# Strand pairing and side-chain fit in a minibinder for D-aminoacyl-tRNA deacylase

The starting design was a 91-residue minibinder, modeled with its strands lying against those of D-aminoacyl-tRNA deacylase from Deinococcus radiodurans.

Target sequence: MRAVVQRVTRAKCTVDGAVTGETGPGLLVLLGVAPQDSADTARTLAAKLAKLRIFNDDAGKMNRSVQDIGGGVLSISQFTLFADTSRGNRPSFTGAASPKQGRELYAEFNAALRALGLPVGEGVFGAHMDIELVNDGPVTVTLDI

Starting binder sequence: MKIRVPFSPRSSRFVQTLSIDPDGRQRVRFSDENGTDSYEVEVAPDFLVVVAGEPKEGRARVLLLSRDEIREFELRPKDASARAKVPFERR

The two are predicted to dock like this:
């Protein structure tokens, strides 16, 4: 399971002109699910993300987590995060889970973040999504489990 | 694997819009809060584009992120609808 994590001052997802999820200061997370992933994979990734120290302390050093700042998460499913371009210019998506497994484990990941006390905004799995964000930095981190 | 994106210590002032299609195609647009200057780039589905620093002199610096590499590109808007495809290559 892979997450691309962006530190934001705000983020919002819109589908068909309606807001589906948003956050203030916190994280935008793009989540990719692989065929070997489980609910335990989702919980492990959620726990690592919640502890990730990429927010500045009072001295301006990245020593605080999203939990430490009382921040939120906007969580977006993106299966193309498992594309592989290392073997040529044409991407391969054979590492991505089925739509059913992808949807189920995206829901498990979001539930795991909420169980850790984080507010979680969602996109709509498989929809055309417009995500508006203001990068705080920018700071972008990739996590693989 | 963790990857930290290098950045300027100044906060980004640009609003970034990421459009994700059901087939995984992505469009990234950057604009100031007033929409005066904008940049649009369409990328291959396996890449993420982020602003590398505050745009200056109508030039936006962007990072192309993939699983295994980070590349920096410079984009110039010729007008409010300027578009570019960001290439990717094996490294």
């Amino acid at each position: 399971m892979r997450a691309v994590v962006q530190r934001v001052t705000r983020a919002k997802c819109t589908v068909d002109g309606a807001v589906t999820g948003e956050t203030g200061p916190g994280l935008l997370v793009l989540l990719g699910v692989a065929p070997q992933d489980s609910a335990d994979t989702a919980r492990t990734l959620a726990a690592k993300l919640a502890k990730l120290r990429i927010f500045n302390d009072d001295a301006g050093k990245m020593n605080r987590s999203v939990q430490d700042i009382g921040g939120g998460v906007l969580s977006i499913s993106q299966f193309t995060l498992f594309a592989d371009t290392s073997r040529g210019n044409r991407p391969s998506f054979t590492g991505a889970a089925s739509p059913k497994q992808g949807r189920e484990l995206y829901a498990e990941f979001n539930a795991a973040l909420r169980a850790l006390g984080l507010p979680v905004g969602e996109g709509v799995f498989g929809a055309h999504m417009d995500i508006e964000l203001v990068n705080d930095g920018p700071v972008t981190v990739t996590l693989d489990i | 694997m963790k990857i930290r994106v290098p950045f300027s210590p100044r906060s980004s002032r640009f609003v970034q819009t990421l459009s994700i299609d059901p087939d995984g195609r992505q469009r990234v647009r950057f604009s100031d809060e007033n929409g005066t200057d904008s940049y649009e780039v369409e990328v291959a589905p396996d890449f993420l584009v982020v602003v590398a620093g505050e745009p200056k002199e109508g030039r936006a610096r962007v990072l192309l992120l993939s699983r295994d590499e980070i590349r920096e590109f410079e984009l110039r808007p010729k007008d409010a609808s300027a578009r570019a495809k960001v290439p990717f290559e094996r490294r």

Binder strand 2 ran antiparallel to the target chain, with Q16, L18 and I20 making backbone hydrogen bonds to target L133, I131 and M129. Binder P22 rested against the target's G126–H128 loop, and the binder's P45–F47 loop met target T80, A83 and T85. Binder L48 covered target V4 and L30, while F7, on strand 1, lay against target P138.

All structures and effects on binding described here were computed, and none was tested experimentally.

## The paired strands and the sheet face

The variant S12L+G24L+F47T was expected to be a far weaker binder than the start. Binder loop residue S12 had lain near target N135 and G137, G24 on strand 3 had skirted target Q78–T80, and F47 had leaned on target T85. The variant could not be placed reliably on the target. Crowding by the leucines or loss of the aromatic ring may have been responsible, and the starting design remained the current lead.

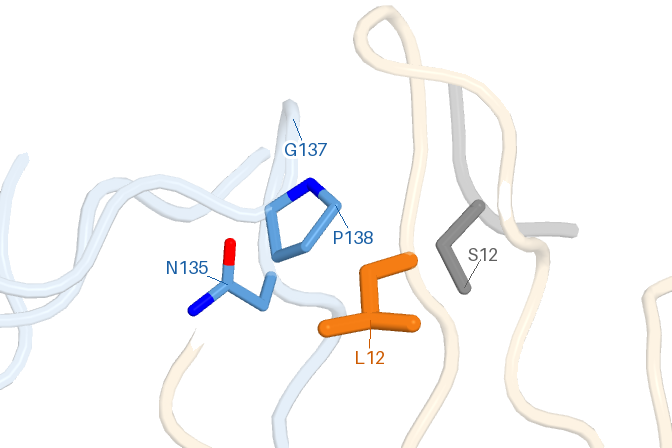
S12L near target N135, G137 and P138, with the old side chain gray, the new one orange and target residues blue. Each close-up shows one of several predicted models, with close polar atoms joined by dashes; some don't hold up in repeat predictions, and the text doesn't count them.

I3R+L48Y was predicted to be advantageous. On binder strand 5, the tyrosine kept leucine's contact with target V4 but traded target L30 for T140, plausibly because the ring reached farther across the sheet. On strand 1, arginine only grazed target T140–T142, as isoleucine had. Neither mutation was tested alone, and both entered the current lead.

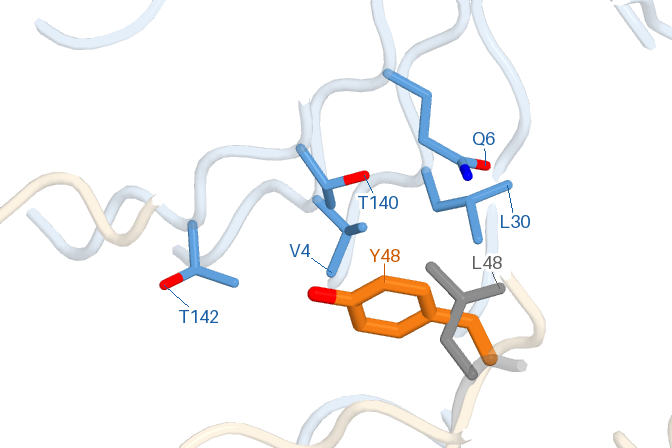
L48Y among target V4, Q6, L30, T140 and T142.

L18M+Q26E+V50F was expected to hurt and was dropped. Binder M18 kept the backbone bond to target I131 but lost leucine's packing against target L30. E26, on strand 3, put a charge near target Q78, while F50, on strand 5, gained packing against target V4 and T140. A flexible methionine or an unpaired charge may have outweighed that gain.

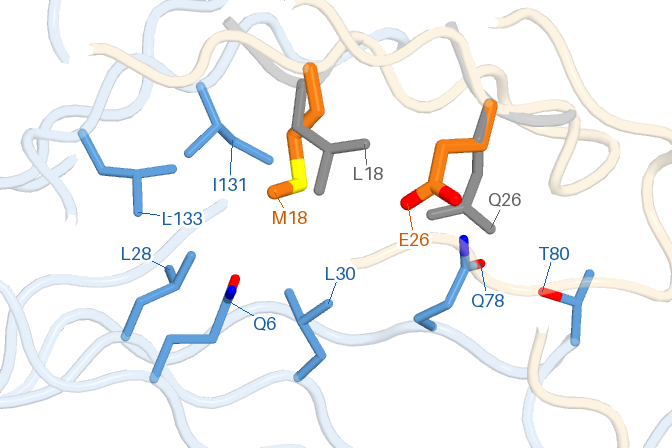
L18M and Q26E with target L30, Q78, T80 and I131.

S11R+V15T+E89R was also inferior by the score. Binder loop residue R11 formed a salt bridge with target D136 but approached target R7, suggesting repulsion between positive charges. On strand 2, the more polar T15 still touched target E132 but lost valine's hydrophobic contact with target V134. Binder R89 merely brushed target T85.

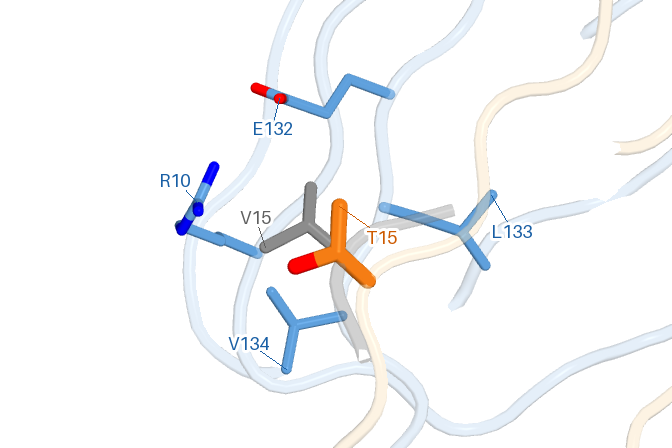
V15T beside target R10, E132, L133 and V134.

F7A+F88M was predicted to be tolerated, with no real change, and was not adopted. Binder F7 had only a glancing contact with target P138 in the current lead, and alanine had no lasting one. Loop position 88 stayed clear of the target with either residue, so there was apparently little to lose in this pose.

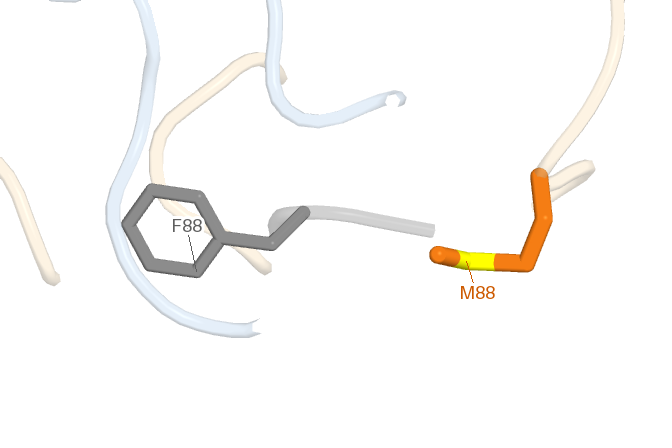
F88M, with the old binder laid onto the new pose and no target residue near enough to draw.

T17L+I20Q was predicted to be severely damaging. On binder strand 2, T17 had lightly touched target D130–E132, while I20 had nestled against target Q78, M129 and I131. No dependable placement emerged for the variant, so there were no new contacts to show which mutation mattered.

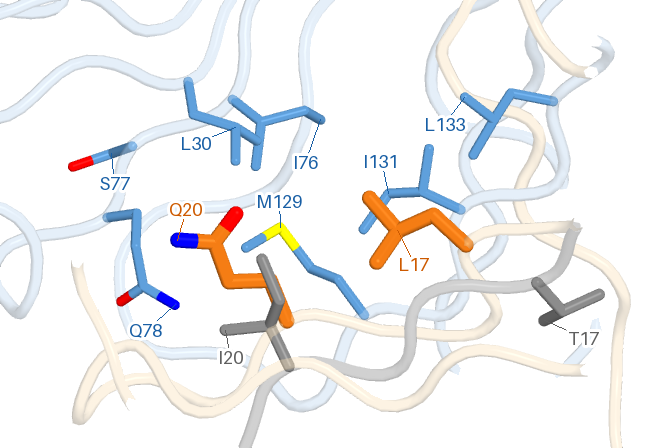
I20Q and T17L, laid onto the earlier design's pose, near target S77, Q78, M129 and I131.

## Strand 1 and the loops at the rim

K2R+E54P was expected to help and was carried into the current lead. Binder R2 kept lysine's packing against target L52 and V141 and added target L143, showing how a long charged side chain can also cover hydrophobic surface. Binder loop residue P54 came within light reach of target G137 and P138. Elsewhere, binder S12 gained a backbone bond to target G137, and binder R13 gained packing with target T9 and a salt bridge to D136. The benefit may therefore have been spread across the interface.

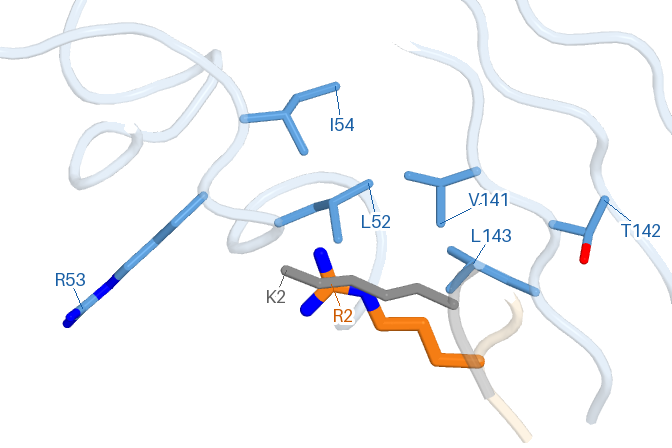
K2R beside target L52, V141 and L143.

V5L+P22A was expected to neither help nor hurt, and the current lead stood. On binder strand 1, leucine preserved valine's packing and backbone bond with target T140. Alanine sat more loosely than proline against target G126–H128, while binder R4 gained contact with target V141.

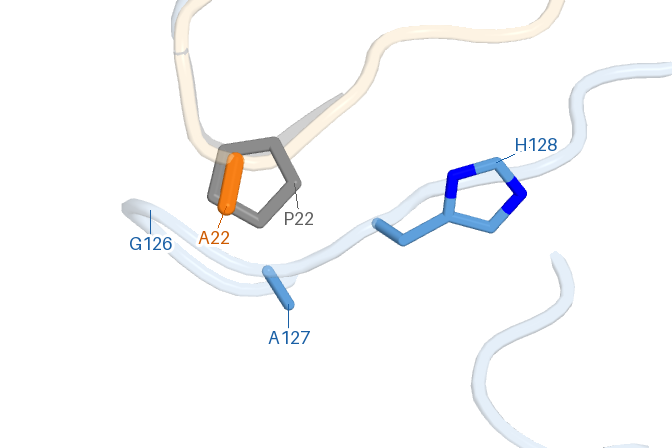
P22A next to target G126, A127 and H128.

S12K+V50A was expected to be a weaker binder. Binder K12 lost the backbone bond to target G137, and binder D46 came away from target T85. A50 still touched target T140, though with a smaller side chain. A displaced loop or thinner hydrophobic cover could have explained the result.

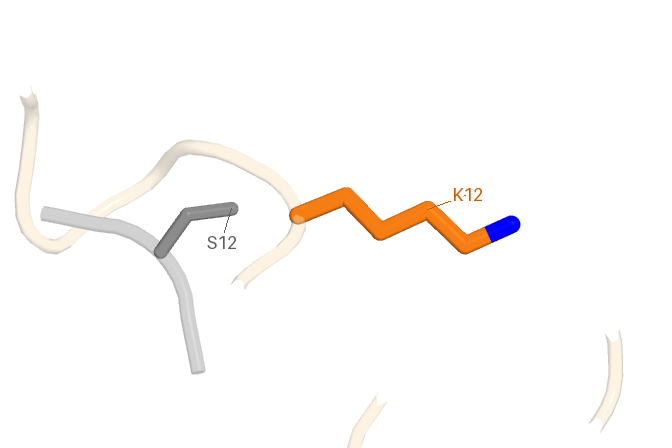
S12K, with the old binder superimposed on the new pose and no target residue within drawing distance.

P22S+Y48F was about level with the current lead by the score and was not kept. Binder F48 reproduced tyrosine's contacts in that lead, with target V4, L30, Q78 and L81, suggesting that the hydroxyl was dispensable on this largely hydrophobic patch. Binder S22 only skimmed target G126–H128.

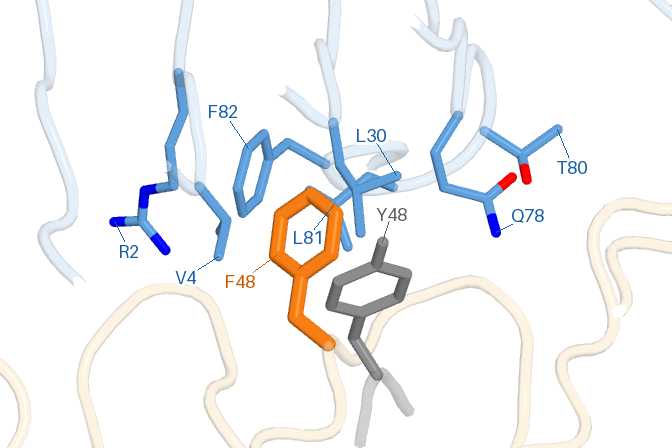
Y48F among target V4, L30, Q78 and L81.

P22Q+F88V was likewise predicted to be tolerated, without displacing the current lead. Binder Q22 packed only against target A127, and its neighbor D21 lost a hydrogen bond to target H128. Binder V88 gave up the contact with target N89 that phenylalanine had made in this lead. These loop contacts seemed to contribute little.

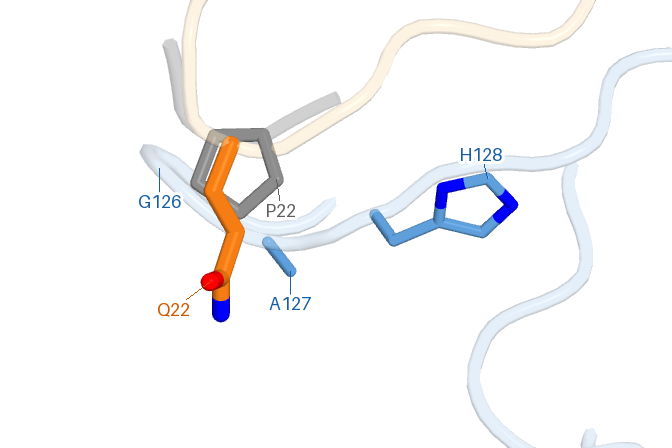
P22Q against target G126, A127 and H128.

## Both strand edges and the packing between them

S12R+I20Q+R67A was predicted to be damaging. Binder R12 retained the backbone bond to target G137. Binder Q20 kept its pairing with target M129 but exchanged isoleucine's packing for hydrogen bonds to target S77, Q78 and H128. In a binder loop, A67 held the backbone bond to target R2 but lost arginine's salt bridge to target D84. That loss was a plausible cost, although it could not be separated from the other changes.

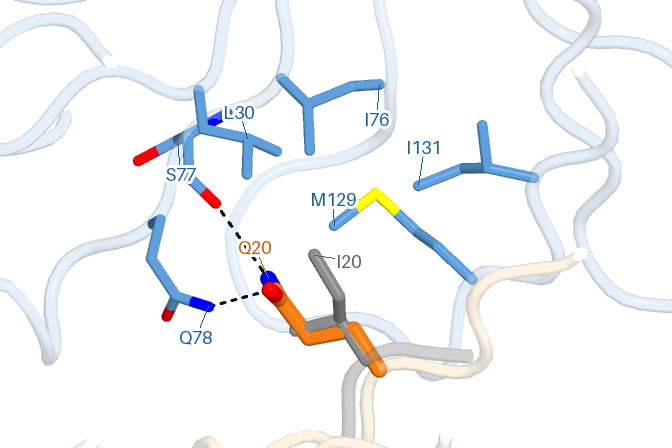
I20Q with target S77, Q78, M129 and I131.

R3F+R10L+S19Y was inferior by the score. Binder F3 found hydrophobic partners in target L52, I54 and V141 but lost the backbone bonding to target T142. On strand 2, Y19 lay against target D130 without serine's hydrogen bond, while loop position 10 stayed peripheral. The added packing may not have repaid the lost hydrogen bonds.

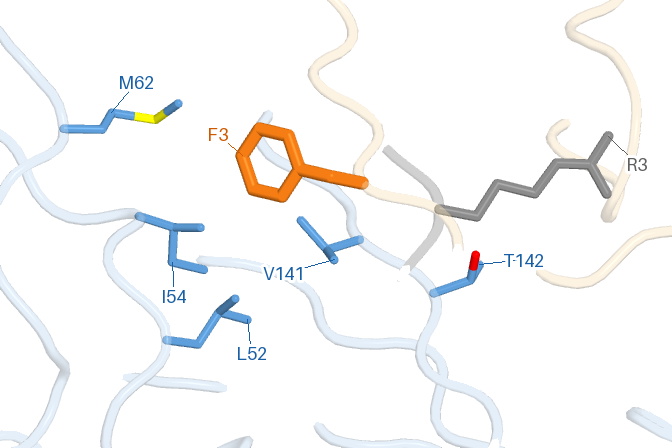
R3F near target L52, I54, V141 and T142.

L18I+D46N+L65I was expected to be a stronger binder and became the current lead. Binder I18 kept its backbone bond and packing with target I131 while shifting from target L30 to L133. Isoleucine branches at the beta carbon and favors strands, which may have suited this site better than leucine or methionine. The neutral binder N46 touched target A83 in place of T85 and P91, and binder I65 only grazed target T142. The credit belonged to the set as a whole.

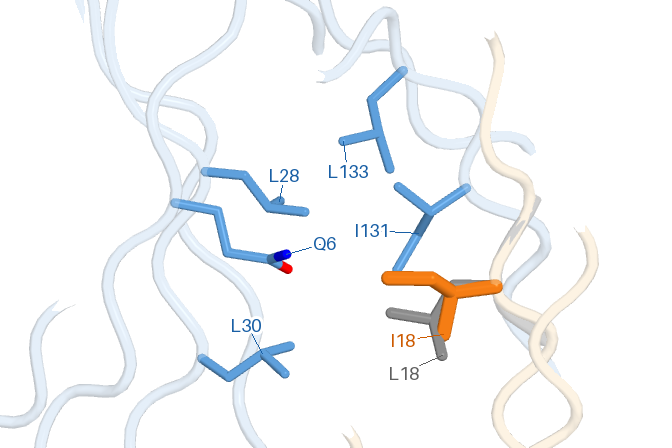
L18I among target L28, L30, I131 and L133.

R4E+S11R+S19H was expected to hurt. Binder R11 replaced serine's hydrogen bond to target R7 with a close approach of like charges. Nearby, binder R13 lost its salt bridge to target D136, and binder F14 lost packing with target N135 and P138. H19 still bonded to target D130, and position 4 remained marginal, so disturbance around binder position 11 was a plausible cause.

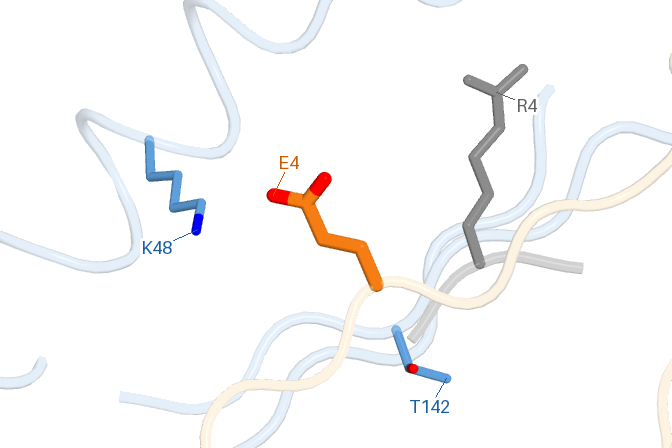
R4E near target K48 and T142, with the old binder laid onto the new pose.

F14Y+S19R was also expected to be a weaker binder. On binder strand 2, Y14 kept the backbone bond to target N135 but no longer packed against target N135 and P138, perhaps because the hydroxyl fitted poorly. Binder R19 gained packing with target H128 and D130 and a salt bridge to the latter, yet that complementary charge was not enough to make the pair favorable.

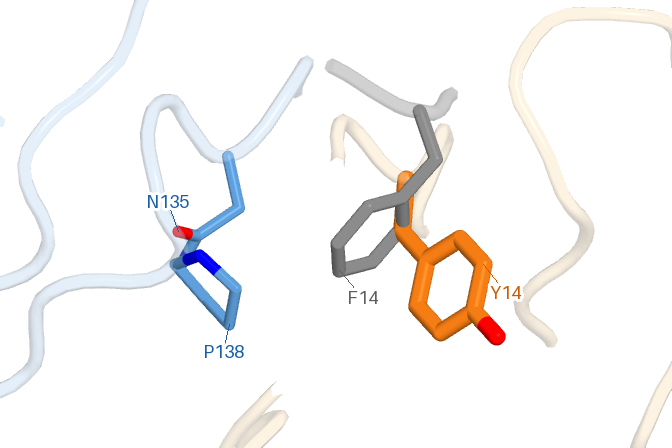
F14Y beside target N135 and P138.

P6F+I20Q+Y48L was superior by the score and was adopted. On binder strand 1, P6 had lacked any lasting contact, whereas F6 made a backbone bond with target T140. Proline has no amide hydrogen, so replacing it may have let the strand pair more fully. Binder L48 reached target L30 and Q78 as well as V4 and L81. Binder Q20 gave up hydrophobic packing, kept its pairing with target M129, and bonded to target H128 and the backbone of S77. Since I20Q had also appeared in two inferior variants, it either depended on context or was carried by its companions.

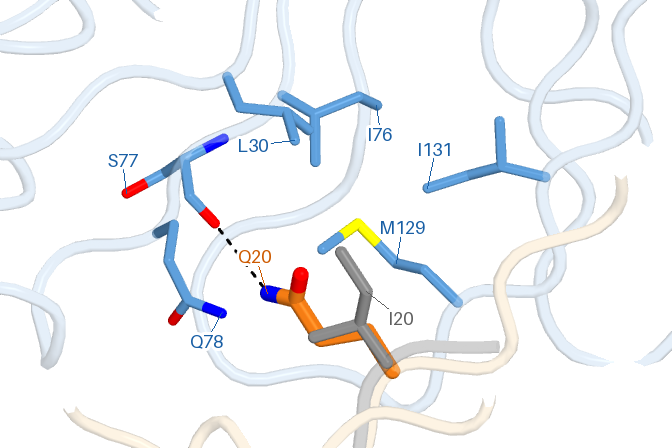
I20Q surrounded by target L30, I76, S77, Q78, M129 and I131.

## The assembled interface

That variant was the best overall, and it was expected to be a far stronger binder than the start. It carried K2R+I3R+P6F+L18I+I20Q+D46N+E54P+L65I, with position 48 back at leucine.

Final binder sequence: MRRRVFFSPRSSRFVQTISQDPDGRQRVRFSDENGTDSYEVEVAPNFLVVVAGPPKEGRARVLLISRDEIREFELRPKDASARAKVPFERR

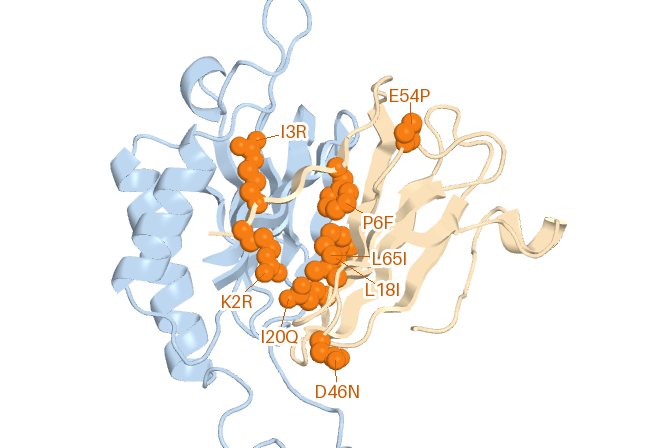
The final complex, with the target pale blue, the binder pale orange and side chains that differ from the start as orange spheres.

The predictions favored a binder that paired backbones along both of its first two strands. On strand 1, binder R2, R4 and F6 bonded to target D144, T142 and T140, a register one residue away from that of earlier leads. Between them, binder R3 and V5 covered target L143 and V141, and F7 now lay against target M62 and V139. This arrangement suggested a strand free of proline, with long or hydrophobic side chains facing the target. On strand 2, binder F14, Q16, I18 and Q20 paired with target N135, L133, I131 and M129.

The favored binder side chains were phenylalanine at 14, isoleucine at 18, a modest hydrophobic residue such as valine at 50, and leucine or an aromatic ring at 48, over target V4. The favored polar contacts joined binder S11 to target R7, binder R13 to target D136, and binder S19 to target D130. Binder position 20 accepted isoleucine or, in one setting, glutamine, while positions 22 and 88 were permissive.

The predictions argued against arginine at binder position 11, beside target R7, and against replacing the small serines at 12 and 19 with larger residues. Because every mutation came with others, these preferences remained inferences. Overall, the models favored preserving backbone pairing and snug existing contacts over adding bulk or salt bridges at their expense.